A leucine on a strand of small ribosomal subunit protein bS6 from Chlorobiaceae offered a hydrophobic surface to an 83-residue minibinder.

Target sequence: METNKLYECTLIIDGGLQDEAIAAAMALVQRVITEKGGSISSVLEIGRRKTAYPIKKKTIGYYAHIEFTAATSVIAEVEKVIRYEEDLLRYLIIHLTSALLEMRKRVEKYSVVIGSPEDSALAEAAAASDTVAK

Starting binder: GRLADVELRVGRRRVPFEAVVQPDRPGRYVLELYVSEPAPLRLTSLRVNGRRRPAIGVPLPSPDPDRSAYRVSALISRAELDR

That leucine, target Leu92, lay against binder Ile56 and Leu75, while binder Arg25 and Glu32 formed salt bridges with target Glu79 and Arg104, respectively. All structures and binding changes here were computed from a model of each variant's interface, not measured. Each mutant was built from the working design, the best so far, and compared with it.

The first mutant changed binder Arg67 to Lys, Arg71 to Gly and Leu81 to Lys, and was predicted to bind much more weakly. It could not be placed reliably on the target. Arg71 had formed a salt bridge with target Glu108, whereas the other two made little contact. Glycine removes that charge and tends to destabilize strands, making it the likeliest cause.

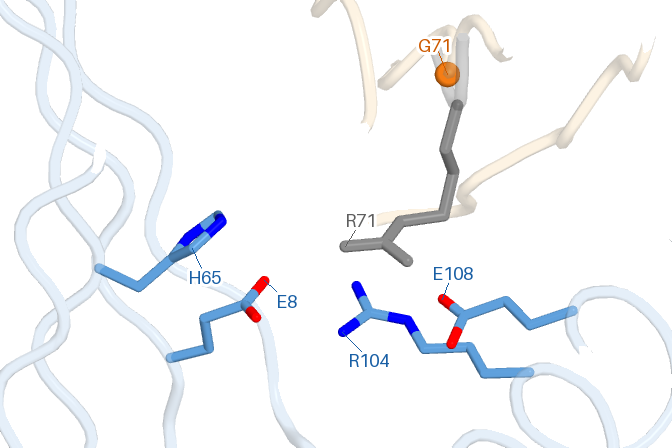
Arg71 to Gly, overlaid on the earlier pose, with the old side chain gray, the new one orange, and target Glu8, His65, Arg104 and Glu108 blue. Only one of the repeated predictions is pictured each time, with dashes for its possible hydrogen bonds; the text goes by what most predictions agree on, which may be fewer bonds.

Mutating binder Gly57 to Phe and Ser73 to Ile raised predicted affinity. Both strand positions had only grazed the target. In a shifted pose, Phe57 lay against target Ala52 and Tyr53, and Ile73 against target Leu92 and Ile94. Covering more nonpolar surface probably helped, and this mutant became the working design.

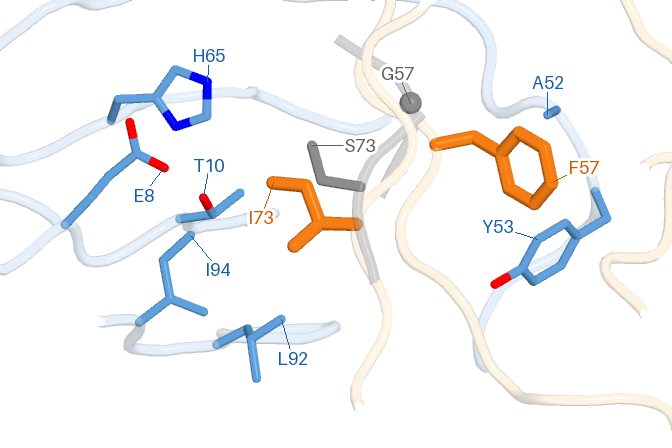
Gly57 to Phe and Ser73 to Ile, with target Ala52, Tyr53, Leu92 and Ile94.

With binder Gln22 changed to Leu, Phe57 to Ile and Pro59 to Phe, predicted affinity was far lower. No dependable complex emerged. Leucine could not replace the hydrogen bond from Gln22 to the backbone of target His95, and the fit of Pro59 against target Arg49 and Tyr63 may also have suffered.

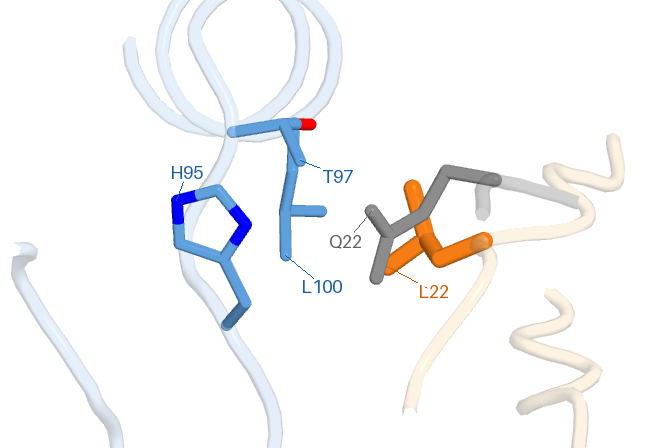
Gln22 to Leu, with target His95, Thr97 and Leu100.

Changing binder Phe57 to Glu and Ile73 to Ser left predicted affinity about the same. Glu57 still rested on target Ala52 and Tyr53 and added a hydrogen bond to the tyrosine, while Ser73 scarcely reached target Leu92. An aromatic ring at 57 thus seemed unnecessary, but the working design kept Phe57 and Ile73.

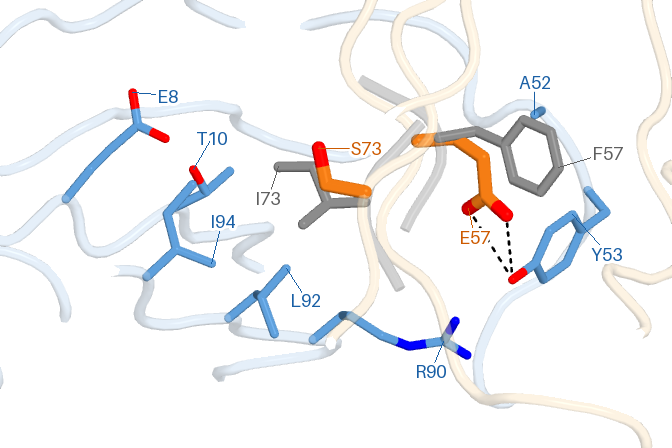
Phe57 to Glu and Ile73 to Ser, with target Ala52, Tyr53, Leu92 and Ile94.

A mutant taking binder Glu32 to Tyr, Val58 to Gln and Ile73 to Trp was predicted to bind far more weakly. Tyr32 touched nonpolar target residues but gave up the salt bridge to target Arg104. Gln58 hydrogen-bonded to target His65, where valine had packed. Trp73 still covered target Leu92 and Ile94, but the pose moved and binder Ile56 left target Leu92, perhaps because of the added bulk.

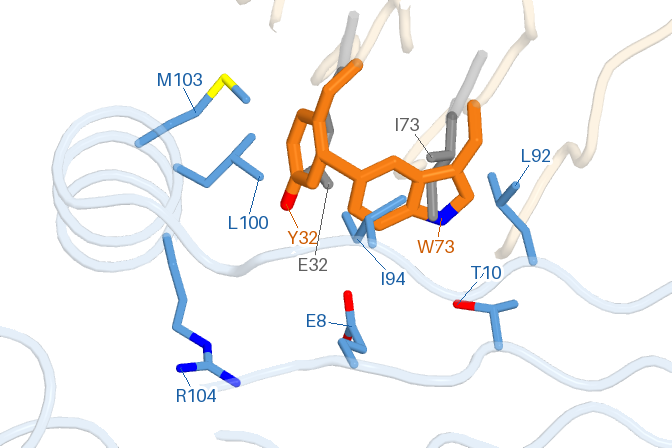
Ile73 to Trp and Glu32 to Tyr, with target Leu92, Ile94, Leu100 and Arg104.

Mutating binder Gln22 to Met and Glu32 to Asp lowered predicted affinity. Methionine lost the hydrogen bond to the backbone of target His95. Aspartate kept the negative charge but no longer paired with target Arg104, suggesting that this salt bridge needed the longer reach of glutamate.

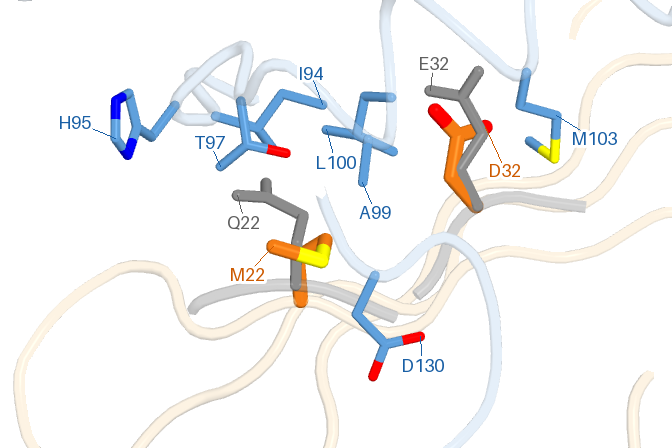
Gln22 to Met and Glu32 to Asp, with target His95, Thr97, Ala99 and Leu100.

Binder Arg25 to Met, Tyr34 to Ala and Arg71 to His together gave much lower predicted affinity. The mutant's placement was uncertain, so only the old contacts offered clues. Arg25 had paired with target Glu79, Tyr34 had leaned on target Val107, and Arg71 had hydrogen-bonded to target His65. Disturbing all three strands at once may have been too much.

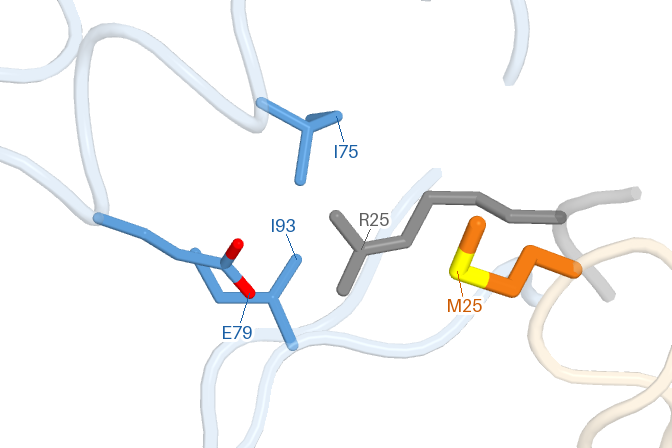
Arg25 to Met, overlaid on the earlier pose, with target Ile75, Glu79 and Ile93.

The mutant with binder Phe17 changed to Val and Ile73 to Ser was predicted to bind about as tightly as the working design, and was not adopted. Position 17 had hardly touched the target, and Ser73 again surrendered the packing on target Leu92 and Ile94. This hinted that the earlier gain owed more to position 57 than to 73, although neither was mutated alone.

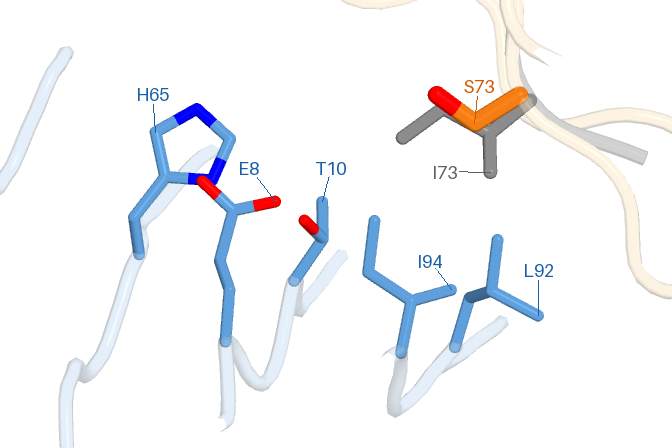
Ile73 to Ser, with target Leu92 and Ile94.

When binder Ile56 went to Tyr and Leu75 to Ala, predicted affinity fell sharply. Tyr56 hydrogen-bonded to the backbone of target Tyr91 but lost isoleucine's contacts with target Thr10 and Ile12. Ala75 no longer reached target Leu92. The new hydrogen bond apparently could not repay a poorer hydrophobic fit across the target's strands.

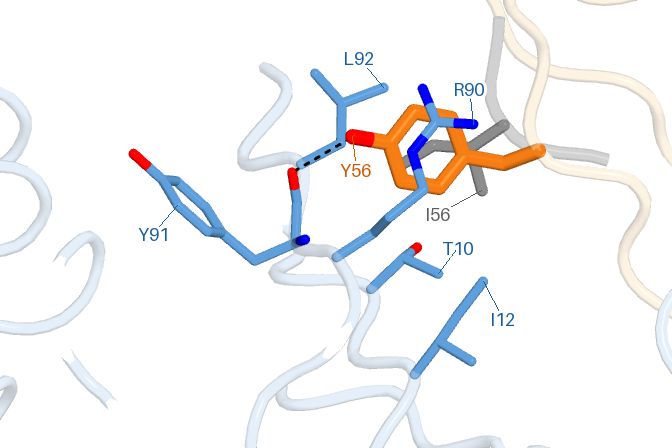
Ile56 to Tyr, with target Thr10, Ile12, Arg90, Tyr91 and Leu92.

Mutation of binder Gln22 to Arg and Tyr34 to Leu gave a design predicted to bind more weakly. Arg22 touched target Ala99 but lacked glutamine's hydrogen bond to target His95 and its packing on target Thr97 and Leu100. Leu34 preserved the contact with target Val107, so position 22 was the more plausible cause.

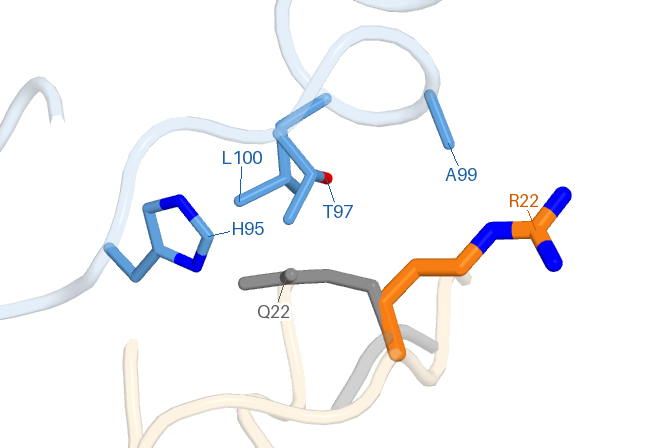
Gln22 to Arg, with target His95, Thr97, Ala99 and Leu100.

A mutant taking binder Pro16 to Arg, Val20 to Glu and Arg42 to Glu was predicted to bind more tightly. Loop residue Arg42 had sat near target Lys50, and glutamate removed that likely repulsion without forming a lasting contact. Arg16 only brushed the target, and Glu20 gave up valine's packing on target Ala99, Leu100 and Met103. The pose also shifted, bringing binder Phe17 onto target Val112. Charge relief or the new pose may explain the gain, and all three mutations were carried forward.

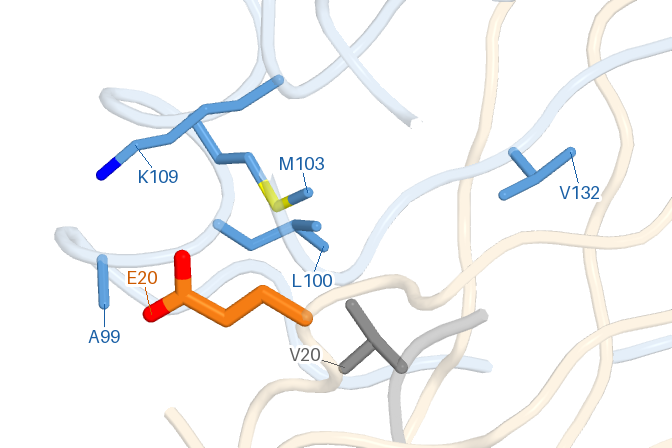
Val20 to Glu, with target Ala99, Leu100, Met103 and Lys109.

With binder Glu32 changed to Lys, Ala55 to Ser and Tyr70 to Arg, predicted affinity was lower. Lys32 exchanged the salt bridge with target Arg104 for one with target Glu8. Ser55 lost a backbone hydrogen bond to target Tyr53, and Arg70 lost tyrosine's contact with target Ala52. The replacement charge pair seemed insufficient to offset these losses.

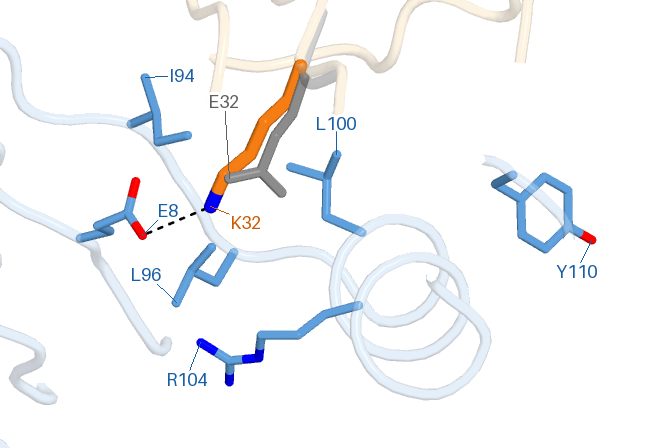
Glu32 to Lys, with target Glu8, Leu100 and Arg104.

Changing binder Leu41 to Gly, Arg67 to Asp and Leu75 to Lys lowered predicted affinity greatly. Gly41 largely withdrew from target Ala52, and Asp67 lost arginine's hydrogen bond to the backbone of target Ile114. Lys75 stayed on target Leu92 and hydrogen-bonded to the backbone of target Ile93, but left neighboring Ile94. Placing a charge on this nonpolar patch was probably costly.

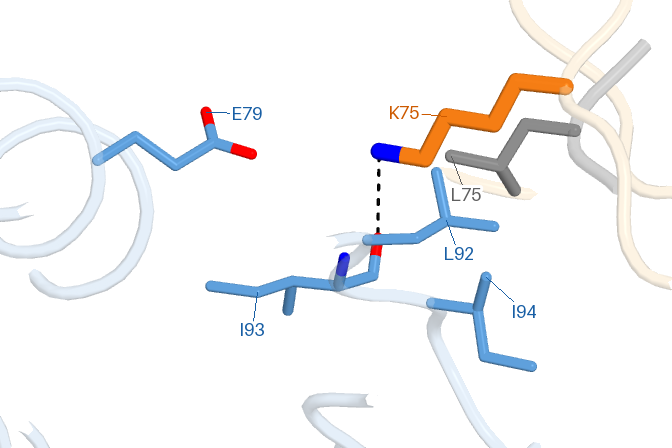
Leu75 to Lys, with target Glu79, Leu92, Ile93 and Ile94.

With its Arg25 mutated to His and Pro59 to Arg, the binder was predicted to bind much more weakly. Arg25 had packed against target Tyr7 and Ile75, paired with target Glu79 and hydrogen-bonded to the backbone of target Ile93. The shorter histidine only skimmed the surface. Arg59 lost proline's fit against target Arg49 and Tyr63 and brought positive charge near target Arg49 and Lys50, which may have added to the cost.

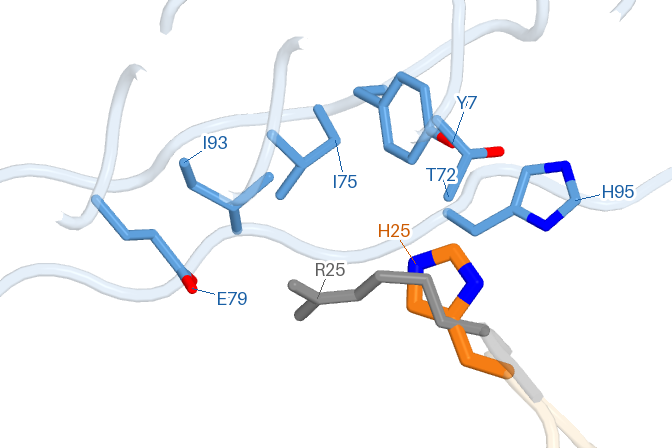
Arg25 to His, with target Tyr7, Ile75, Glu79 and Ile93.

Mutating binder Ile56 to Ala and Leu75 to Lys gave far lower predicted affinity. No reliable pose was found. Ile56 had covered target Thr10, Arg90, Tyr91 and Leu92, and Leu75 had covered target Leu92 and Ile94. Shortening one and charging the other probably dismantled the hydrophobic center of the interface.

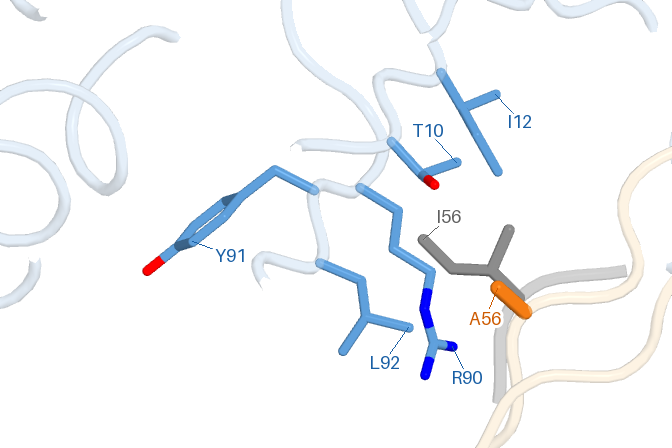
Ile56 to Ala, with target Thr10, Ile12, Arg90, Tyr91 and Leu92.

When binder Tyr34 went to Leu and Glu37 to Gln, both on the same strand, predicted affinity was higher. Leu34 kept tyrosine's packing on target Tyr110 and Ser111 and its backbone hydrogen bond with target Val112, and added backbone pairing with target Tyr110. Neutral Gln37 settled against target Ile114, which glutamate had only grazed. Closer pairing with this stretch of the target probably outweighed the lost salt bridge between binder Arg25 and target Glu79, and both mutations joined the working design. Leu34 had earlier appeared in a mutant with lower predicted affinity, but with a different partner mutation and different target neighbors.

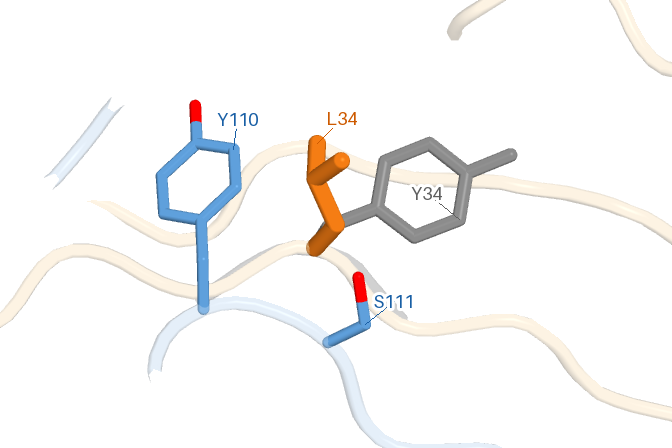
Tyr34 to Leu, with target Tyr110 and Ser111.

The mutant with binder Ser36 changed to Arg and Ile76 to Leu was predicted to bind more weakly. Arg36 kept serine's backbone hydrogen bonds with target Val112 and Ile114, and position 76 made no steady contact either way. Binder Arg25 came off target Thr72 and binder Tyr70 off target Ala52, but contacts at the mutated positions did not explain the result.

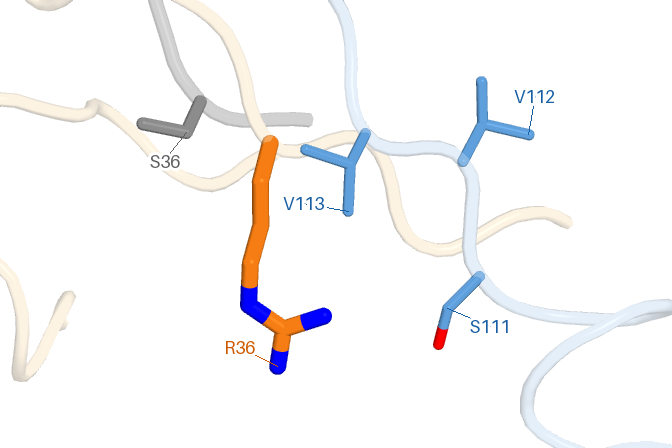
Ser36 to Arg, with target Ser111, Val112 and Val113.

The best design overall carried Pro16 to Arg, Val20 to Glu, Tyr34 to Leu, Glu37 to Gln, Arg42 to Glu, Gly57 to Phe and Ser73 to Ile. It was predicted to bind far more tightly than the starting binder, with a confidently modelled interface.

Final binder: GRLADVELRVGRRRVRFEAEVQPDRPGRYVLELLVSQPAPLELTSLRVNGRRRPAIFVPLPSPDPDRSAYRVIALISRAELDR

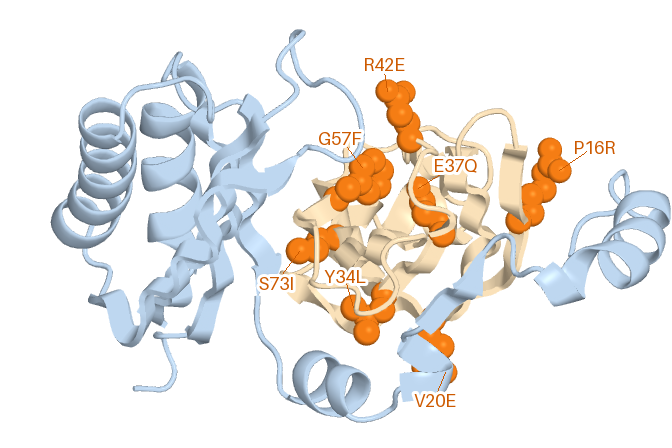
The final complex, with the target pale blue, the binder pale orange and side chains that differ from the start as orange spheres.

For this target, the predictions favored aliphatic side chains at binder positions 56 and 75 over the patch around target Leu92, and a residue at 57 able to reach target Ala52 and Tyr53. They also favored backbone pairing from binder 34 and 36 to target Tyr110, Val112 and Ile114, with leucine at 34 and neutral glutamine at 37. Around these, they favored keeping binder Gln22, the long Arg25 and Arg71, the compact Pro59, and Glu32 opposite target Arg104. Since mutations always came in groups, each preference is an inference. The changes to avoid appeared to be shrinking or charging the hydrophobic center, crowding it with large aromatics, and placing positive charge near target Arg49 and Lys50.